# Mutating a minibinder against a Nitrospira DUF3786 protein

The target was a DUF3786 domain-containing protein from an unclassified Nitrospira, possibly a single domain of it: MSSPSQPPFRHLRSKIQEWNAGDLLQTGEQSCQRFRQVAPLHLAPIVTALQEVLQAEGLRATIHDMSDERRHLSLLIEPFDIAITFGPDETPHCFQMSACRRANPENECKALISYQDLELDLGHVMEIIEDVVLRILGPRRASC

The starting design was a 66-residue minibinder: SERIRPLFFSRQGGVLRMLVRVEHGGRKFKVEAELKDDKIRMEYDPDAPVDEEIRRRIAEMVRRFQ

The predicted pose of the binder on its target:
């Protein structure tokens, strides 16, 4: 007679069961779907405006649609190899902005932007975006 | 009436840096906070109306992003 075998990944299985009881994995899918709906209509125009400003000041910038599923929207500032990426957050209330120099991705600058602010407080959203861009473009302290 | 909102953060080498927007007494200003070795330092313009309660709230916010 065999004992019950220990199935692999018992802690992982237990955690997945716990997360499913709280609908946390479903929340992540909802967040991706919300970003897919919002980004083309409300975020892409903002990213285009940012691209235009950068190029008017002599910084080539290219917008990249990372997939047909619209999971991410990216802007590359080419002279410095800076990637700015907008994508879903783990909750459906916000989306993420991240910026890094691709040669040094550990120096990532991140922000959370709420969909409510995008609708009701666009000035705050624009301030977040501007400050992230200024942080990643600006000089760094030599001995951090 | 006080609003304290994070703008962005970054992590590098065990150091968390955060830029925070503060609206206090009709004034708008920014505070740069750094958490390193469980100690928080803050930088802001010398004439910014930062009081102890604002510093406490920013510190609490920074530790939540830890």

The target's site comprised a loop (Glu106 to Glu108), a strand (Cys109 to Ala111) and a largely helical stretch from Asp117 to Arg135, rich in acidic side chains. The binder laid its first strand across this surface, pairing backbones with target Lys110, while its second and third strands reached target Glu127 and Asp131. Below, residues numbered up to 66 belong to the binder and those above 100 to the target.

All structures and binding outcomes here were predicted by computer, and none was measured. Each variant was built on the best design so far, the incumbent, and compared with it.

## 1. Leu7Glu/Phe9Leu

The prediction for Leu7Glu/Phe9Leu was a steep decline from the incumbent, here the starting design. No reliable bound structure emerged. Leu7 had rested against target Glu127 and Ile128, so a glutamate there may have met charge repulsion. Phe9 had supplied the backbone pairing with Lys110 and packed against it, and leucine offered no flat ring for that packing.

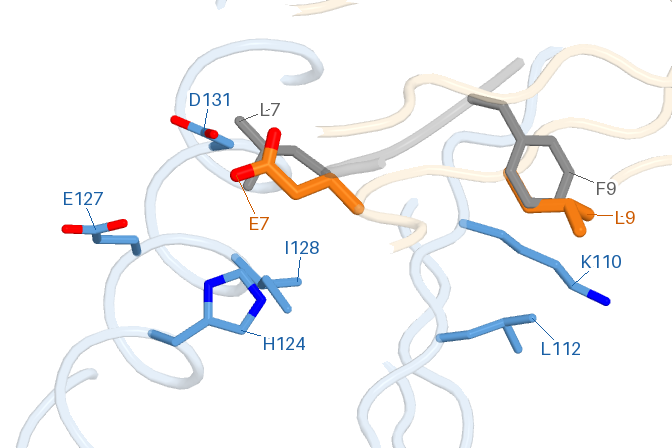
Leu7Glu/Phe9Leu beside target Lys110, Glu127 and Ile128, with old side chains gray, new ones orange and target residues blue. Throughout, dashed lines are the polar contacts of just the one model drawn; some don't hold up in repeat predictions, and the text doesn't count them.

## 2. Phe8Tyr/Ser10Gln

Phe8Tyr/Ser10Gln made the binder far superior to the incumbent in modelled binding. Tyr8 kept the phenylalanine's packing against target Cys109, Asp131, Val132 and Arg135. Ser10 had only grazed Glu108 and Cys109, whereas the longer Gln10 packed against Cys109 and Arg135 and hydrogen-bonded to Arg135 and the Asn107 backbone. Binder Gln12 also settled against Glu106.

An amide can both donate and accept hydrogen bonds, which suits a gap between a loop backbone and an arginine. That offered a plausible explanation, although neither mutation was tested alone. Both were carried forward.

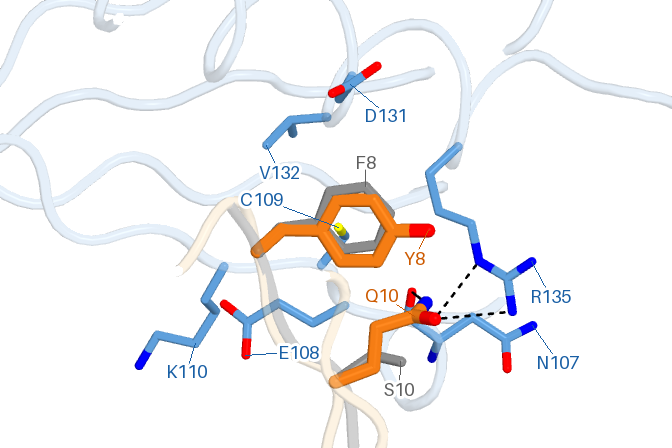
Phe8Tyr/Ser10Gln with target Asn107, Cys109, Asp131, Val132 and Arg135.

## 3. Phe9Trp/Lys28Glu

Under Phe9Trp/Lys28Glu, the predicted interface became much weaker. Trp9 preserved the backbone pairing and extended the packing from target Lys110 and Ala111 to Leu112. Position 28, on the third strand, had made no lasting contact but now placed a negative charge near Glu127. Although Arg21 gained a hydrogen bond to His124, the Arg5 salt bridge to Asp121 disappeared, as did the packing of Leu7 on Glu127 and Gln12 on Glu106. Repulsion, the bulkier ring or both may have unsettled the strand.

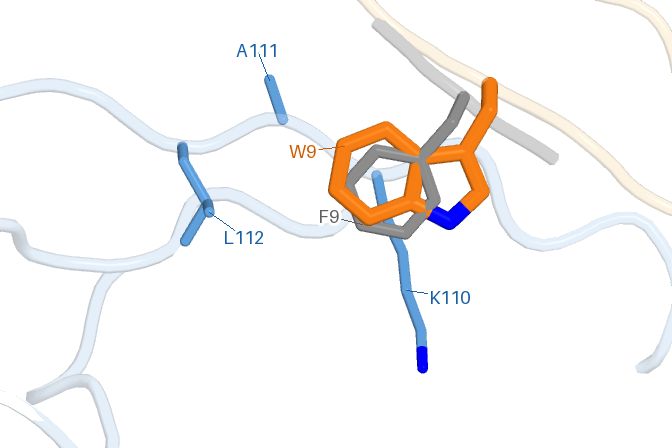
Phe9Trp with target Lys110, Ala111 and Leu112.

## 4. Arg3His/Tyr8Arg/Gln10Asp/Phe65Trp

With Arg3His/Tyr8Arg/Gln10Asp/Phe65Trp, the binder was expected to hold the target far more loosely. The complex could not be modelled with confidence. Arg3 had formed a salt bridge with target Asp121, Tyr8 and Gln10 had both lain against Cys109 and Arg135, and Phe65, in the binder's helix, had just brushed Leu112. Replacing the ring at position 8 with a positive charge beside Arg135 was one likely cost among several.

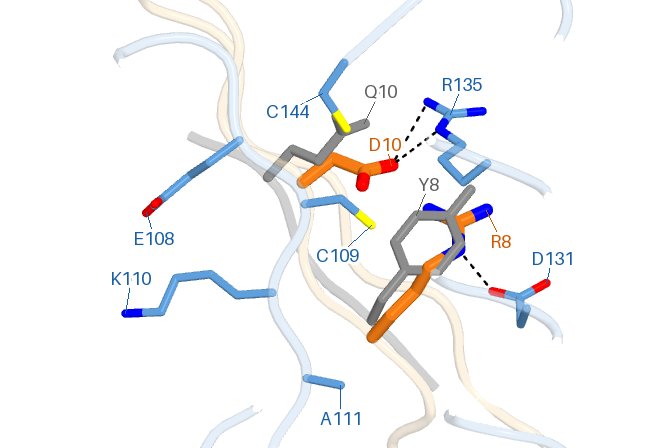
Tyr8Arg/Gln10Asp with target Cys109, Asp131 and Arg135.

## 5. Gln10Asn/Phe65Trp

For Gln10Asn/Phe65Trp, computed binding deteriorated sharply. Again the binder found no dependable position. Asparagine retains the amide but is one carbon shorter, perhaps too short to link target Asn107 and Arg135. However, both variants that shortened Gln10 also carried Phe65Trp, so the larger ring in the helix could equally have been responsible.

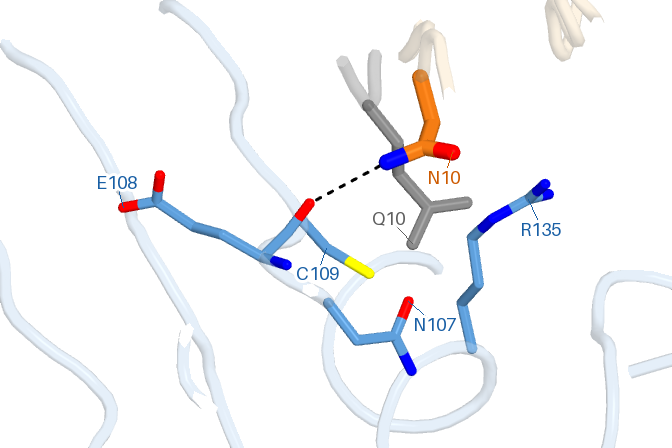
Gln10Asn with target Asn107, Cys109 and Arg135.

## 6. Leu7Val/Phe9Asp

Leu7Val/Phe9Asp brought a large decline in predicted affinity. Val7 packed against target Ile128 and Asp131 instead of Glu127 and Ile128. Asp9 kept the backbone hydrogen bond to Lys110 but lost the packing on Lys110 and Ala111, and formed no salt bridge with the lysine. Despite small gains elsewhere, the Arg5 bridge to Asp121 and the Lys30 bridge to Glu127 broke. Backbone pairing alone seemed insufficient at position 9, since a ring can also cover the nonpolar stem of the lysine.

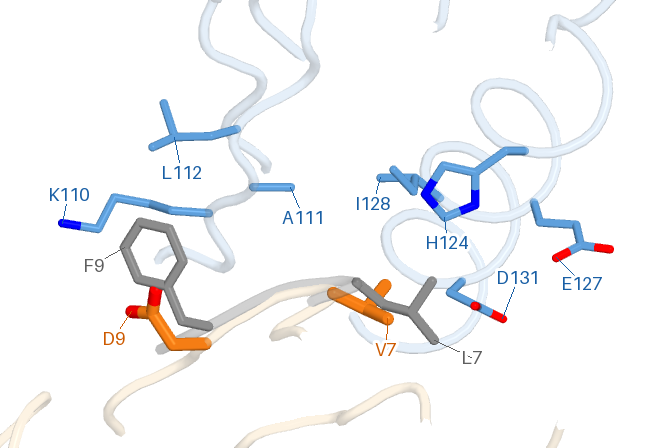
Leu7Val/Phe9Asp with target Lys110, Ala111, Glu127, Ile128 and Asp131.

## 7. Leu7Ile/Tyr8Arg/Phe9Tyr/Lys30Leu

Leu7Ile/Tyr8Arg/Phe9Tyr/Lys30Leu left the binder far inferior to the incumbent in the prediction. No convincing docked arrangement was found. The mutations at positions 7 and 9 were chemically mild. By contrast, Tyr8Arg again removed the ring beside target Val132, and leucine could not replace the salt bridges from Lys30 to Glu127 and Asp131. These harsher mutations were the likelier causes.

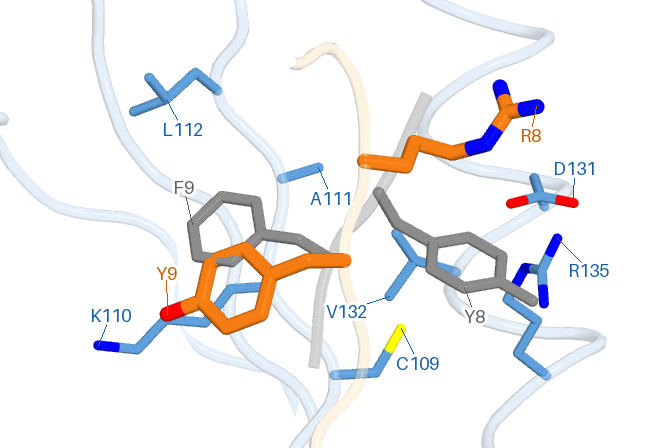
Tyr8Arg/Phe9Tyr with target Cys109, Lys110, Val132 and Arg135.

## 8. Gln12Arg/Val20Ile

Under Gln12Arg/Val20Ile, the modelled interface became stronger. Gln12 had packed against target Glu106 and hydrogen-bonded to Asn107. Arg12 retained both interactions, added packing on Asn107 and formed a salt bridge with Glu106, a natural fit for a long cationic side chain at an acidic loop. Position 20, on the second strand, had no consistent target contact before or after, though an indirect effect remained possible. This variant became the incumbent.

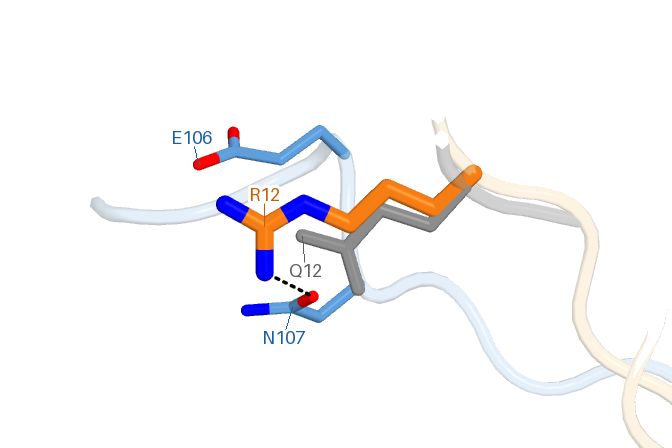
Gln12Arg with target Glu106 and Asn107.

## 9. Arg5Lys/Phe9Trp

With Arg5Lys/Phe9Trp, the binder was predicted to bind much more loosely. Arg5 had bridged both target Asp117 and Asp121. Lys5 still packed on His124 but bridged only Asp117, perhaps because an amino group spans less than arginine's broad guanidinium. Trp9 again reached Leu112, while Arg3 lost Asp121 and Leu7 lost Ile128. Both Trp9 variants thus shed contacts earlier in the strand, hinting that the ring was too large, although each carried another mutation.

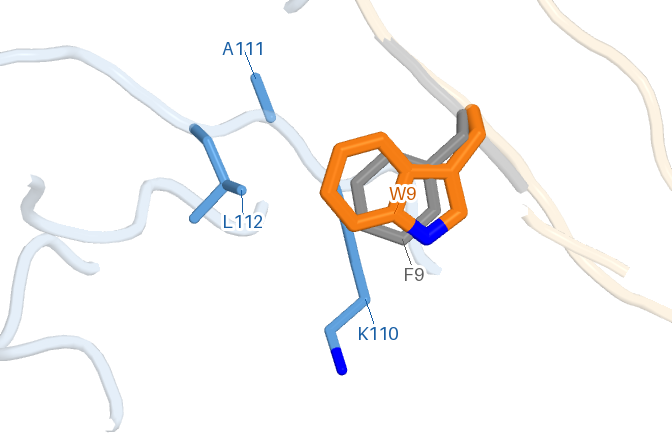
Phe9Trp with target Lys110, Ala111 and Leu112.

## 10. Gln10Glu/Arg12Leu

For Gln10Glu/Arg12Leu, computed binding held roughly steady. Glu10 kept the packing on target Cys109 and Arg135 and formed a salt bridge with Arg135, but gave up the hydrogen bond to the Asn107 backbone. Leu12 retained only packing against Glu106. A gain at one position may have offset a loss at the other, or both mutations may have mattered little. The incumbent stayed.

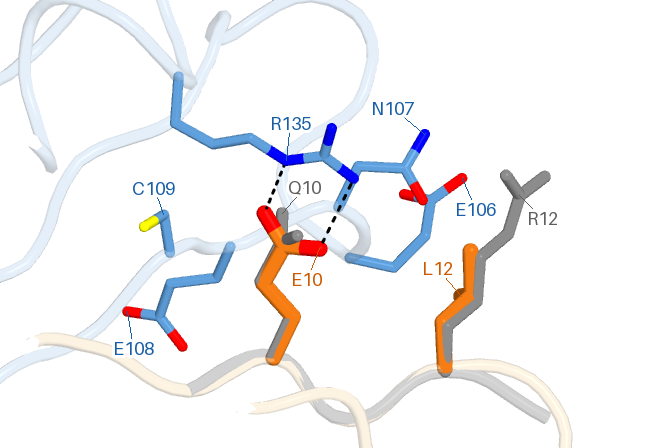
Gln10Glu/Arg12Leu with target Glu106, Asn107, Cys109 and Arg135.

## 11. Phe9Tyr/Arg12Ala/Arg21Lys/Lys28Arg

The prediction for Phe9Tyr/Arg12Ala/Arg21Lys/Lys28Arg was an improvement over the incumbent. Tyr9 reproduced the phenylalanine's contacts with target Lys110 and Ala111. Lys21, on the second strand, kept the salt bridge to Glu127 and added packing there and a hydrogen bond to His124. Arg28 made no lasting contact.

Meanwhile, Ala12 scarcely reached the loop, Leu7 lost its packing, and binder Arg11 came near the like-charged Lys110. Lys21 may have helped, but the contacts did not clearly explain the net gain. The Arg12 salt bridge was apparently dispensable in this setting. All four mutations were carried forward.

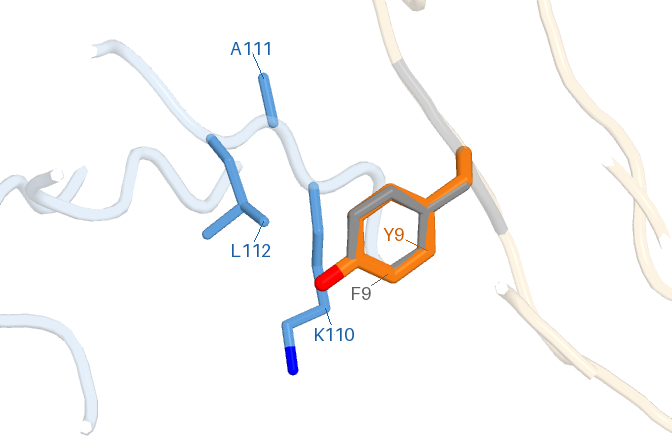
Phe9Tyr with target Lys110, Ala111 and Leu112.

## 12. Arg5Pro/Arg17Asp

Arg5Pro/Arg17Asp made the binder far inferior in expected affinity. Its placement on the target became uncertain. Arg17, on the second strand, had sat near target Arg135, so an acid there might have relieved repulsion. Proline, however, could not replace the Arg5 salt bridges to Asp117 and Asp121 or its hydrogen bond to His124. Lacking a backbone NH, it may also have distorted the strand.

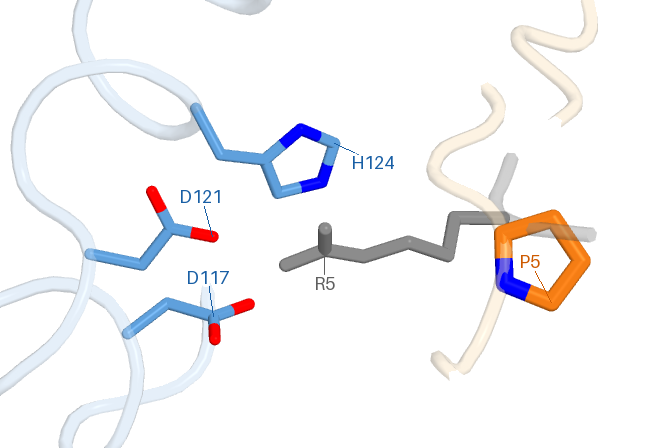
Arg5Pro with target Asp117, Asp121 and His124, the variant laid onto the earlier design's pose.

## 13. Pro6Leu/Tyr8Phe/Ala12Gln/Arg17Glu

Under Pro6Leu/Tyr8Phe/Ala12Gln/Arg17Glu, the predicted interface became weaker. The contacts gave little reason why. Glu17 turned repulsion into salt bridges with target Arg135 and Arg140, Gln12 hydrogen-bonded to Asn107, and Phe8 packed against the same residues as Tyr8. Leu6 lost only the proline's glancing contact with His124 and Ile128. The tyrosine hydroxyl or the proline's rigidity may have mattered in ways these contacts did not capture.

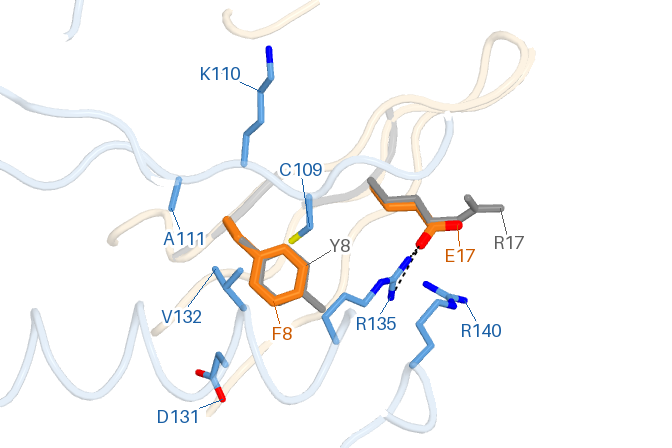
Tyr8Phe/Arg17Glu with target Cys109, Val132, Arg135 and Arg140.

## 14. Arg5Leu/Tyr8Asn/Lys21Leu/Lys30Ile

With Arg5Leu/Tyr8Asn/Lys21Leu/Lys30Ile, modelled binding was far looser. No trustworthy complex resulted. Nonpolar side chains replaced the positive ones that had paired with target Asp117, Asp121, Glu127 and Asp131, while a small amide replaced the ring at position 8. Losing charge complementarity and packing together probably left too little to locate the binder.

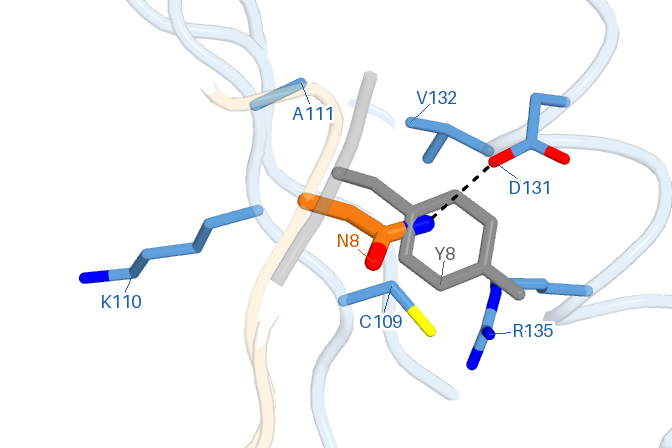
Tyr8Asn with target Cys109, Asp131, Val132 and Arg135.

## 15. Tyr8Trp/Leu19Lys/Lys21Asp/Lys30Gln

For Tyr8Trp/Leu19Lys/Lys21Asp/Lys30Gln, predicted binding deteriorated greatly. Trp8 touched the same target residues as the tyrosine, and Lys19 exchanged packing on Asp131 for a salt bridge. Asp21, however, merely packed on His124, and Gln30 lost steady contact altogether. Glu127 was left without its lysine partners, a loss for which the new bridge apparently could not compensate.

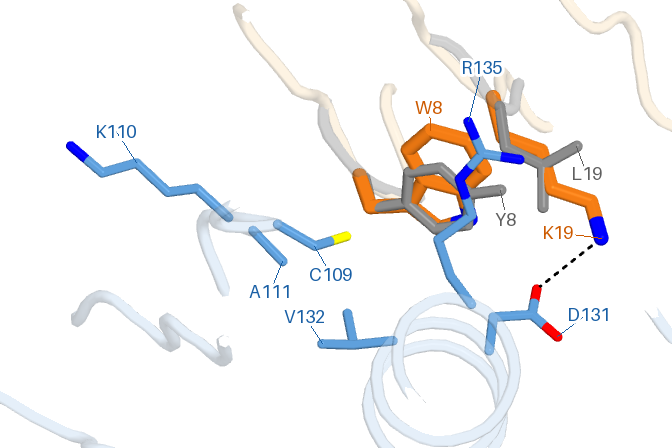
Tyr8Trp/Leu19Lys with target Cys109, Asp131, Val132 and Arg135.

## 16. Tyr9His/Lys21Gln

Tyr9His/Lys21Gln produced a large decline in computed affinity. His9 kept the strand pairing and added a hydrogen bond to the backbone of target Lys110, but no longer covered Ala111. Gln21 reduced the salt bridge with Glu127 to a hydrogen bond and lost His124. The smaller ring and the missing charge were both plausible causes, even though Arg11 no longer crowded Lys110.

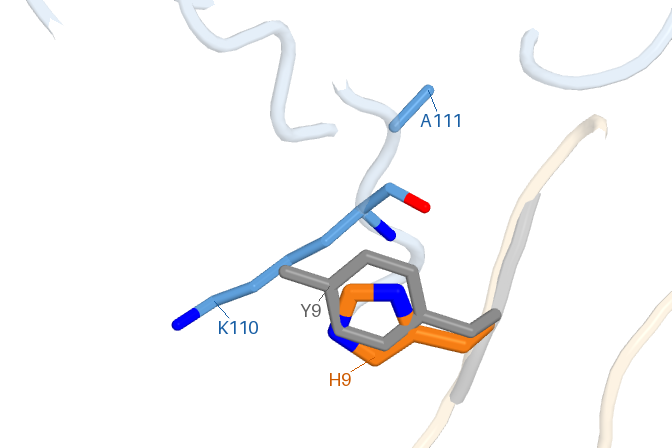
Tyr9His with target Lys110 and Ala111.

## The final design

Variant 11 was the best overall, with a confidently modelled interface and far better predicted binding than the start. It carried Phe8Tyr/Phe9Tyr/Ser10Gln/Gln12Ala/Val20Ile/Arg21Lys/Lys28Arg.

Its sequence was: SERIRPLYYQRAGGVLRMLIKVEHGGRRFKVEAELKDDKIRMEYDPDAPVDEEIRRRIAEMVRRFQ

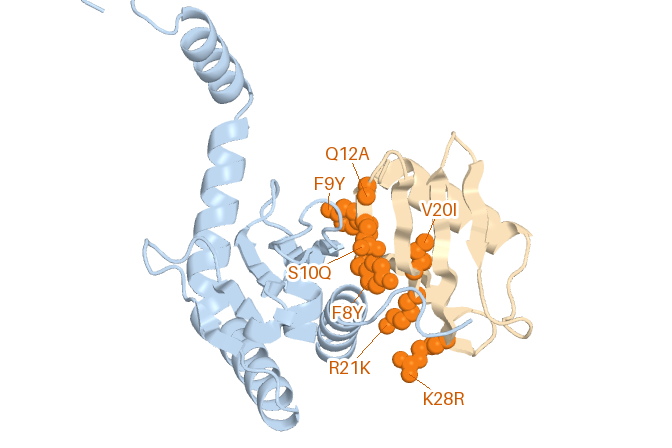
The final complex, with the target pale blue, the binder pale orange and side chains that differ from the start as orange spheres.

## What this target wants

Because mutations always came in groups, these preferences are inferences. The predictions favored a first strand paired with target Lys110 and carrying neighboring aromatic rings: tyrosine at position 8 against Cys109, Asp131, Val132 and Arg135, and tyrosine or phenylalanine at position 9 over Lys110 and Ala111. At position 10 they favored glutamine, or possibly glutamate, long enough to engage Arg135.

Along the acidic stretch they favored positive charge: Arg5 for Asp117 and Asp121, lysine or arginine at position 21 for Glu127, and Lys30 for Glu127 and Asp131, with Leu19 packing on Asp131. Position 12 tolerated varied side chains.

The predictions disfavored variants that removed those charges, placed acids near Glu127, gave up either aromatic ring, or put tryptophan or histidine at position 9. Added contacts elsewhere did not make up for such changes.